Client: My target is the protein component of ribonuclease P from Gammaproteobacteria: MRPFAFPKTRRLLNAQQVQGVFDNVDCKQGGKYFTLLSRSSENAESRLGIIVAKRHVKTAVKRNAIKRRIRDTFRHAVGGDNSRQISFDVIVLAKASCAGLQKQDISAELNRQWLKLLKKREARSKP

The starting nanobody, numbered sequentially like the target, is: EVQLVESGGGLVQPGGSLRLSCAASGFTISDYVMAWFRQAPGKEREGVSGIFVEFDLTYYADSVKGRFTISSDNAKNTVYLQMNSLRPEDTAVYYCARSRKDSYSFLIPEKFDYWGKGTLVTVSS

Predicted structure:
């Protein structure tokens, strides 16, 4: 597996998997630009789903740029380090306000949200 | 005060079409999952279709997929269910519902806290 690949084992691939997260959210994090909805899973790796609505971000180029930043920041947040924690499934929903952000601001905001989510999930594993 | 008012039910022959409307007041539908449920006589209430309005994200029960279409008009604060190719087993009272705050479920009735009174759909020759 290439270090920069986004393999199927890290993706929510179908409507059932996505609906399973929506039905069973156990930890959410959000801000002005993104909402992160997550649930614990027993999979070997955490998995990501991405929602960027056309009504929020009008051009396909911008939608793909936002998706790329979501994937990249997710991979770094869960892939590199002390994720001795239970795997989770997460859906990232891009709010309308993210359409005006530049690339570096998108990544900075996502990294902030990932850190907050991981901190919340870590606290959940305490009694 | 939260209110959900359904309309558009009626008697229709098999293969026919109906369009249900759910006019919402007391809240903005774009903040919620809005859904249609139905209950036939002697059966449990079941989810039909839901829409996470802000994101235009829709889900359908397998039994209606391809025949029914959920949509919203945010300016009118209204949700619609277009029902095509109707069958006798679609006969039921159809209810509009709003999700609980912070719930993102589409078809689980326990995750919805406000309900309309329902509109009867009868599919019969």
């Amino acid at each position: 597996m290439r270090p920069f690949a986004f393999p199927k084992t890290r993706r929510l691939l179908n409507a059932q998997q996505v609906q399973g997260v929506f039905d069973n959210v156990d930890c959410k994090q959000g801000g002005k630009y993104f909402t992160l909805l997550s649930r614990s899973s027993e999979n070997a790796e955490s998995r990501l789903g991405i929602i960027v609505a056309k009504r929020h971000v009008k051009t396909a180029v911008k939608r793909n740029a936002i998706k790329r930043r979501i994937r990249d920041t997710f991979r770094h947040a869960v892939g590199g380090d002390n994720s001795r924690q239970i795997s989770f499934d997460v859906i990232v929903l891009a709010k309308a306000s993210c359409a005006g952000l530049q690339k570096q601001d998108i990544s900075a905001e996502l990294n902030r949200q990932w850190l907050k989510l991981l901190k919340k999930r870590e606290a959940r594993s305490k009694p | 005060e939260v209110q959900l008012v359904e309309s558009g039910g009626g008697l229709v022959q098999p293969g026919g079409s109906l369009r249900l409307s759910c006019a919402a007041s007391g809240f903005t539908i774009s903040d919620y999952v809005m859904a249609w449920f139905r209950q036939a006589p002697g059966k449990e209430r079941e989810g039909v279709s839901g829409i996470f309005v802000e994101f235009d994200l829709t889900y359908y029960a397998d039994s209606v997929k391809g025949r029914f279409t959920i949509s919203s008009d945010n300016a009118k604060n209204t949700v619609y269910l277009q029902m095509n190719s109707l069958r006798p087993e679609d006969t039921a009272v159809y209810y509009c519902a709003r999700s609980r705050k912070d719930s993102y479920s589409f078809l689980i009735p326990e995750k919805f806290d406000y309900w309309g009174k329902g509109t009867l759909v009868t599919v019969s020759s």

Consultant: All structures and binding outcomes here are predictions from modelled complexes, not measurements.

Client: How should T58P, in the binder's CDR2, rank against the starting design?

Consultant: Above it, with better predicted binding. Neither threonine nor proline keeps a steady contact with the target, so the contacts don't explain the gain. Proline restricts the backbone and may steady the loop. This variant becomes the incumbent.

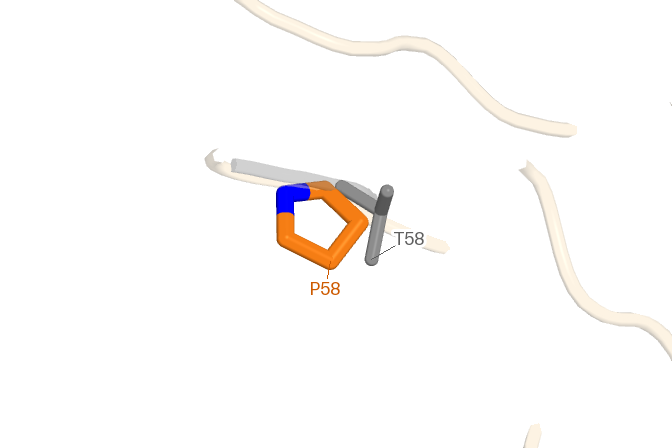
T58P, with no target residue near enough to draw; in close-ups the old side chain is gray, the new one orange and target residues blue. Here and below, any dashes link polar atoms that lie close in one sampled model; a bond that most other predictions lack is treated as absent in the text.

Client: Does Y59H, next door, improve complementarity?

Consultant: No, predicted binding is about the same. Tyrosine rests against the target's helical A15 and Q19. The smaller histidine loses A15 but adds a hydrogen bond to Q19, perhaps an even trade. The incumbent keeps Y59.

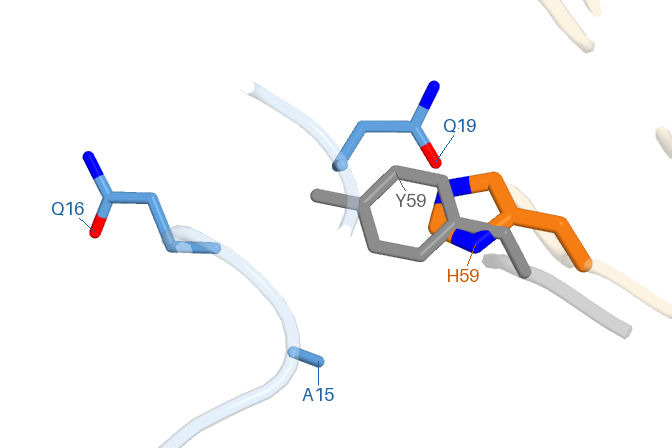
Y59H with target A15, Q16 and Q19.

Client: Does D56W/Y104S, spanning CDR2 and CDR3, make the binder stick better?

Consultant: No, it is predicted to bind far worse. Tryptophan lies against target R55, as aspartate does, but lacks a complementary charge. Binder Y104 covers target F22, V25, K28 and L37 and hydrogen-bonds to K28, whereas serine offers only a hydrogen bond to F22's backbone. Either change could be costly, and this variant can't separate them. Neither is kept.

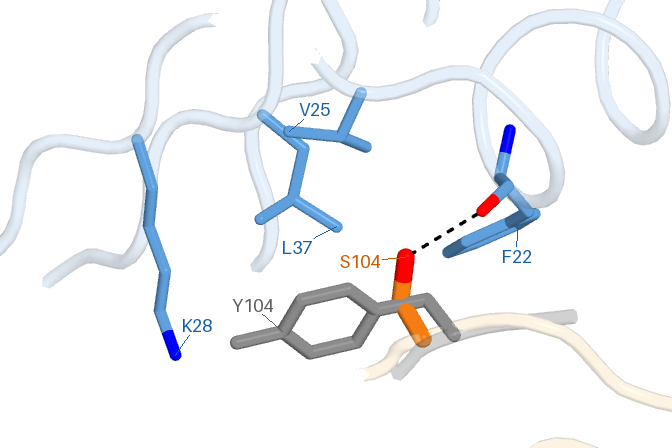
Y104S with target F22, V25, K28 and L37.

Client: Would D102Y, in CDR3, be preferred over the incumbent?

Consultant: No, the incumbent binds far better in the prediction. Binder D102 forms a salt bridge with K28 on a target strand, while the neutral tyrosine finds no lasting contact. Losing that charge pair is the likely cost.

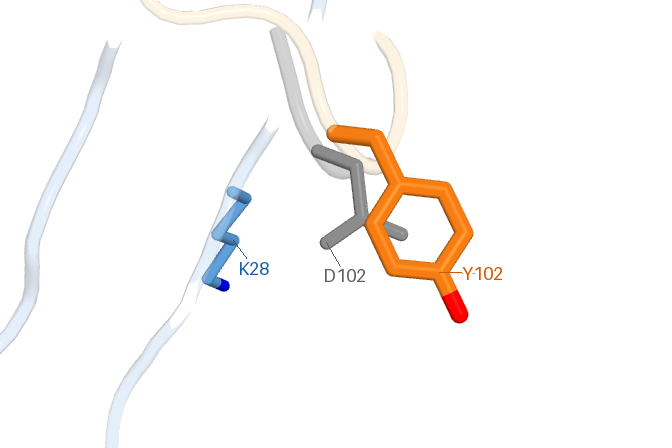
D102Y with target K28.

Client: Would F52M/D113A strengthen the grip?

Consultant: Yes, the predicted grip is stronger. In CDR2, F52 touches target F22 and L93, and the flexible methionine holds on to F22. CDR3 position 113 has no steady contact before or after. Elsewhere, binder E54 gains a salt bridge to target K95, and binder F55 gains target A94 and K95 while leaving target H56. CDR2 seems to resettle, but neither change can be credited alone. Both enter the incumbent.

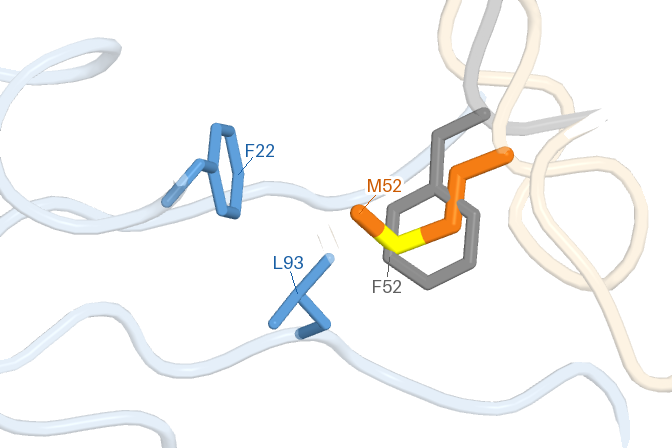
F52M with target F22 and L93.

Client: Where should E54D, in CDR2, rank against that incumbent?

Consultant: Above it in predicted binding. The shorter acid gives up the salt bridge to target K95, but keeps its backbone hydrogen bond to target H56 and adds another hydrogen bond to that residue. Binder V53 regains a backbone hydrogen bond to target R55, and binder F55 picks up target I51 and A53. A closer fit to this target loop appears to outweigh the lost charge pair. D54 is carried forward.

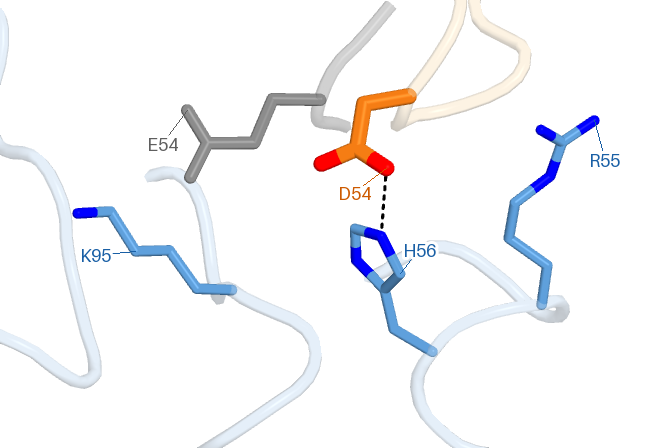
E54D with target R55, H56 and K95.

Client: Does F55L, beside it, improve the fit?

Consultant: No, modelled binding worsens sharply. The phenylalanine nestles among target I51, A53, H56, L93 and A94. Leucine packs against only L93 and K95, and although its backbone hydrogen-bonds to target H56, binder V53 and D54 lose their bonds to that loop. Leucine is hydrophobic too, so the ring's size and shape probably matter. F55 stays.

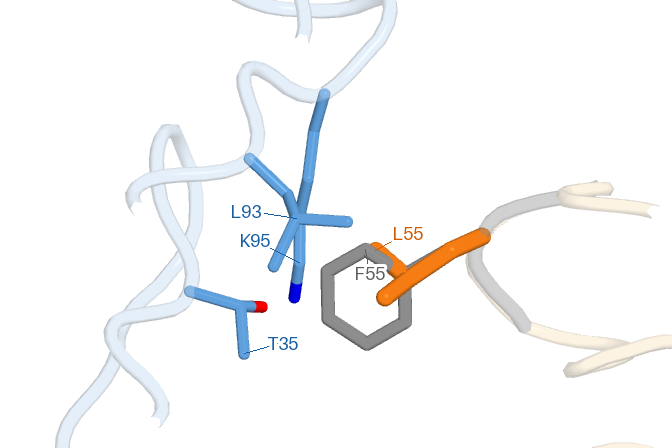
F55L, with the old binder laid onto the new pose, beside target T35, L93 and K95.

Client: Does Y104K help the binder stick?

Consultant: No, expected binding is much worse. Lysine's long chain still meets target F22 and L37, but the tyrosine's packing and hydrogen bond with target K28 vanish. A positive charge near K28 may add repulsion. Binder D56 also loses its salt bridge to target R55. The incumbent stands.

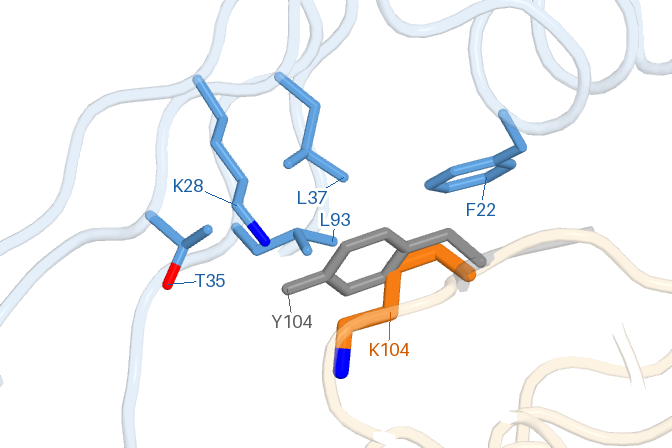
Y104K with target F22, K28, T35, L37 and L93.

Client: Would D56F be preferred for engaging the target?

Consultant: No, the incumbent is predicted to bind far better. Phenylalanine still leans on target R55 but cannot form aspartate's salt bridge. Nearby, binder F55 loses target A53 and binder L57 loses target I51, suggesting that a bulky, uncharged ring also disturbs its neighbours.

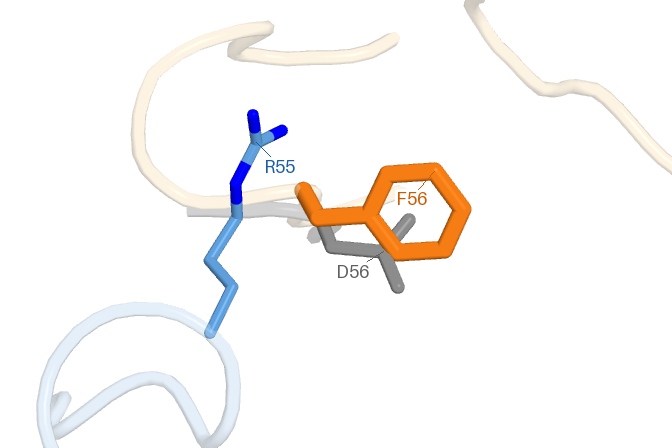
D56F with target R55.

Client: Would Y104S on its own tighten the grip?

Consultant: No, it greatly weakens the computed grip. Serine touches target F22 and hydrogen-bonds to its backbone, but doesn't reach K28 or L37. Binder V53 and D54 lose hydrogen bonds as well. So this change is damaging without D56W, probably because serine is too short to span the patch. Y104 remains.

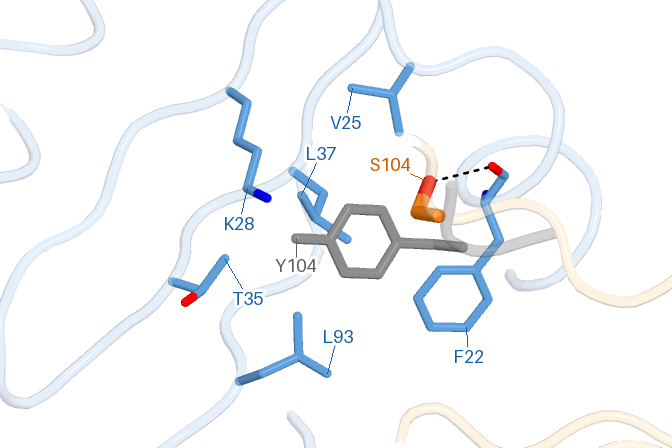
Y104S with target F22, V25, K28, T35, L37 and L93.

Client: How should F106W, in CDR3, be ranked?

Consultant: Far below the incumbent in predicted binding. Binder F106 sits against Q19 and F22 on the target helix. Tryptophan keeps Q19 but loses F22, and binder Y59 slips off target A15. The larger ring seems to fit this spot poorly.

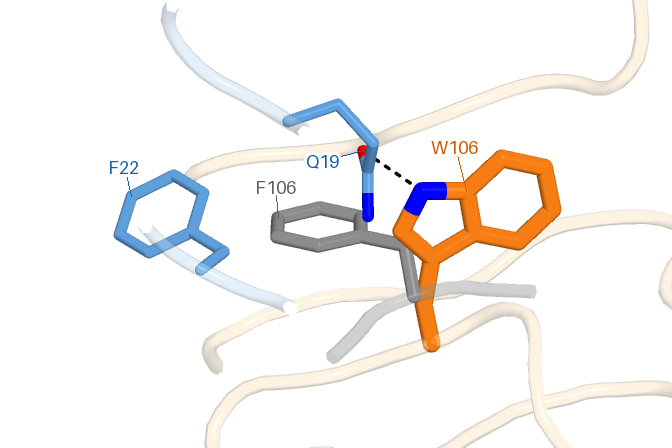
F106W with target Q19 and F22.

Client: Does F55W/I108V improve complementarity?

Consultant: No, predicted binding worsens. Tryptophan keeps most of phenylalanine's packing and hydrogen-bonds to the backbone of target A94. In CDR3, valine touches target D23 just as isoleucine does. However, binder D56 loses its salt bridge to target R55, and binder Y104 its hydrogen bond to target K28. Those losses may be the cost, but I can't assign them to either change. Both are dropped.

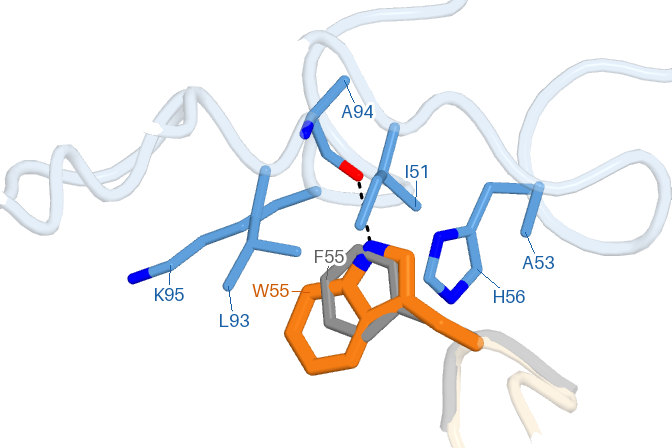
F55W with target I51, A53, H56, L93, A94 and K95.

Client: Does S105K, in CDR3, make it stick better?

Consultant: No, it is predicted to be far worse. The serine lies against target D23 and hydrogen-bonds to it. Lysine might seem a natural partner for that acid, but this variant yields no reliable binding arrangement, so its contacts can't be read. Crowding by the long side chain is only a guess. S105 stays.

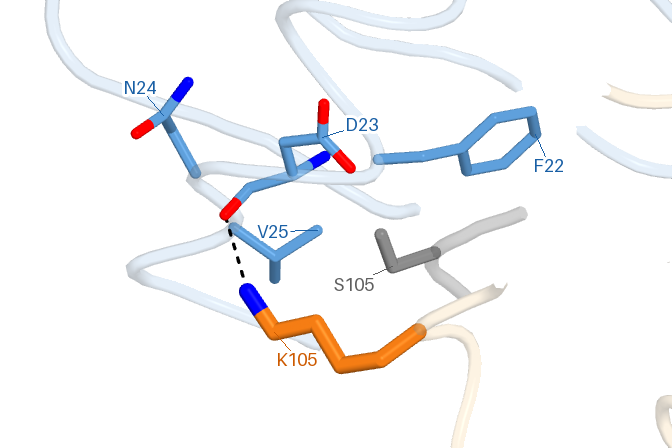
S105K with target F22, D23, N24 and V25.

Client: Would you choose Y104N over the incumbent?

Consultant: No, the incumbent's modelled binding is far better. Asparagine keeps contact with target F22 and L37 but, like lysine and serine, misses K28. Together these variants suggest that tyrosine's broad ring and far-reaching hydroxyl suit the site in a way that polarity alone cannot.

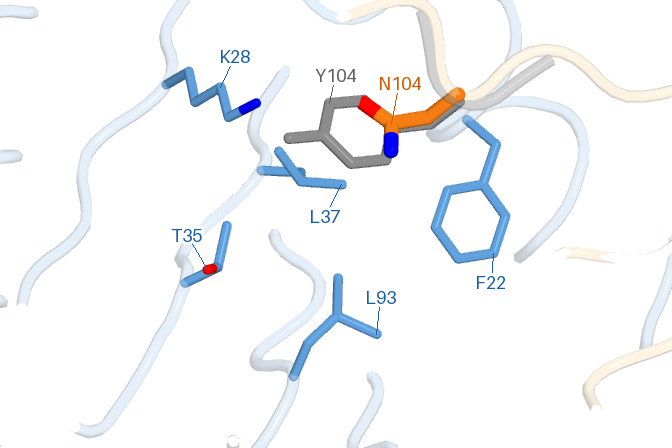
Y104N with target F22, K28, T35, L37 and L93.

Client: Would D56E/F106Y strengthen the hold?

Consultant: No, the predicted hold is weaker. Glutamate stays against target R55 but loses the salt bridge. Tyrosine touches target Q19 and F22 as phenylalanine does, while adding a polar hydroxyl. This variant alone can't show which matters, and the incumbent is unchanged.

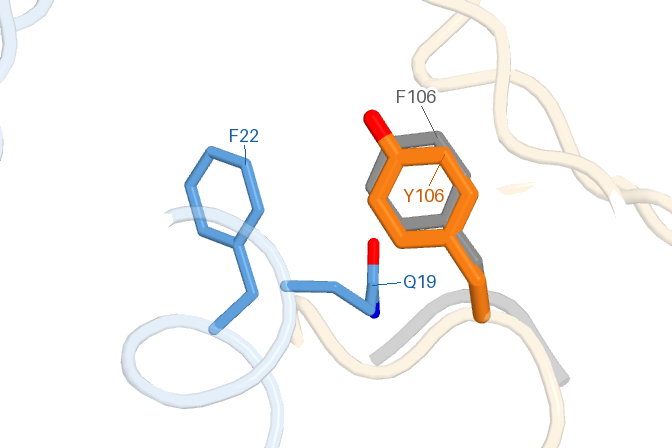
F106Y with target Q19 and F22.

Client: How does D56E rank by itself?

Consultant: About level with the incumbent in predicted binding. It again touches target R55 without the salt bridge, so that bond seems dispensable when the side chain remains acidic and non-aromatic. This points to F106Y as the likelier cost in the pair, though its contacts don't show why. The incumbent keeps D56.

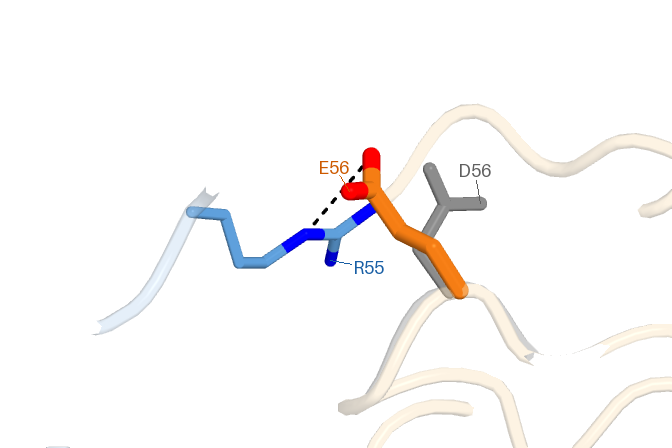
D56E with target R55.

Client: Does K111W, in CDR3, improve the interface?

Consultant: No, computed binding falls steeply. The lysine only grazes target D23, tryptophan makes no steady contact, and binder L57 loses target I51. The contacts don't account for so large a drop, although the charge near D23 or the loop's shape may matter. K111 stays.

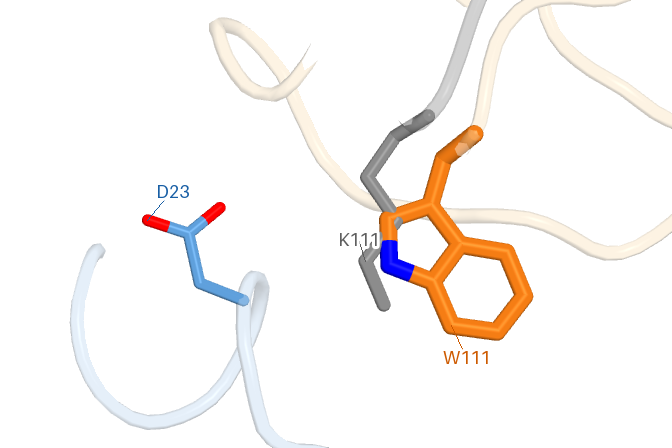
K111W with target D23.

Client: Which design is best overall?

Consultant: The one carrying F52M/E54D/T58P/D113A. It is predicted to bind far better than the start, with a confidently modelled interface.

Its sequence is: EVQLVESGGGLVQPGGSLRLSCAASGFTISDYVMAWFRQAPGKEREGVSGIMVDFDLPYYADSVKGRFTISSDNAKNTVYLQMNSLRPEDTAVYYCARSRKDSYSFLIPEKFAYWGKGTLVTVSS

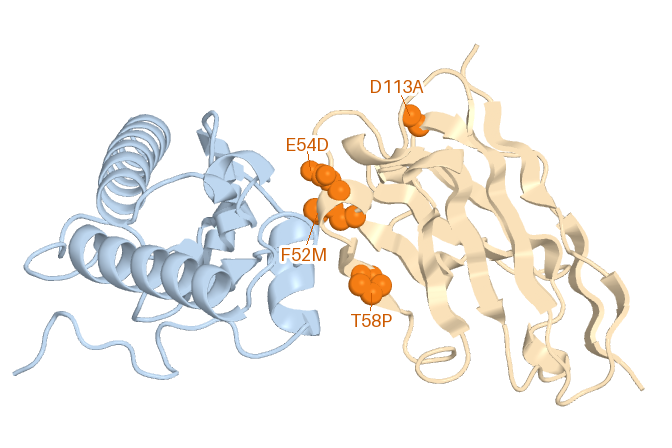
The final complex, with the target pale blue, the binder pale orange and side chains that differ from the start as orange spheres.

Client: What does this target want from a binder?

Consultant: In CDR2, the predictions favor phenylalanine at 55, set among target I51, A53, H56, L93 and A94. They favor a short acid at 54, hydrogen-bonded to target H56, and either acid at 56, beside target R55. Binder M52 and L57 supply hydrophobic cover for target F22, and position 59 accepts tyrosine or histidine against target Q19. Proline at 58 is favored without steady contact, while M52 and A113 are supported only as a pair.

In CDR3, they favor aspartate at 102 and tyrosine at 104, both engaging target K28, with the tyrosine also covering target F22 and L37. They prefer the small serine at 105 against target D23, phenylalanine at 106 against target Q19 and F22, and lysine at 111.

They argue against leucine at 55, non-aromatic replacements at 104, lysine at 105, a larger ring at 106, and aromatics in place of the binder's charged D56, D102 or K111.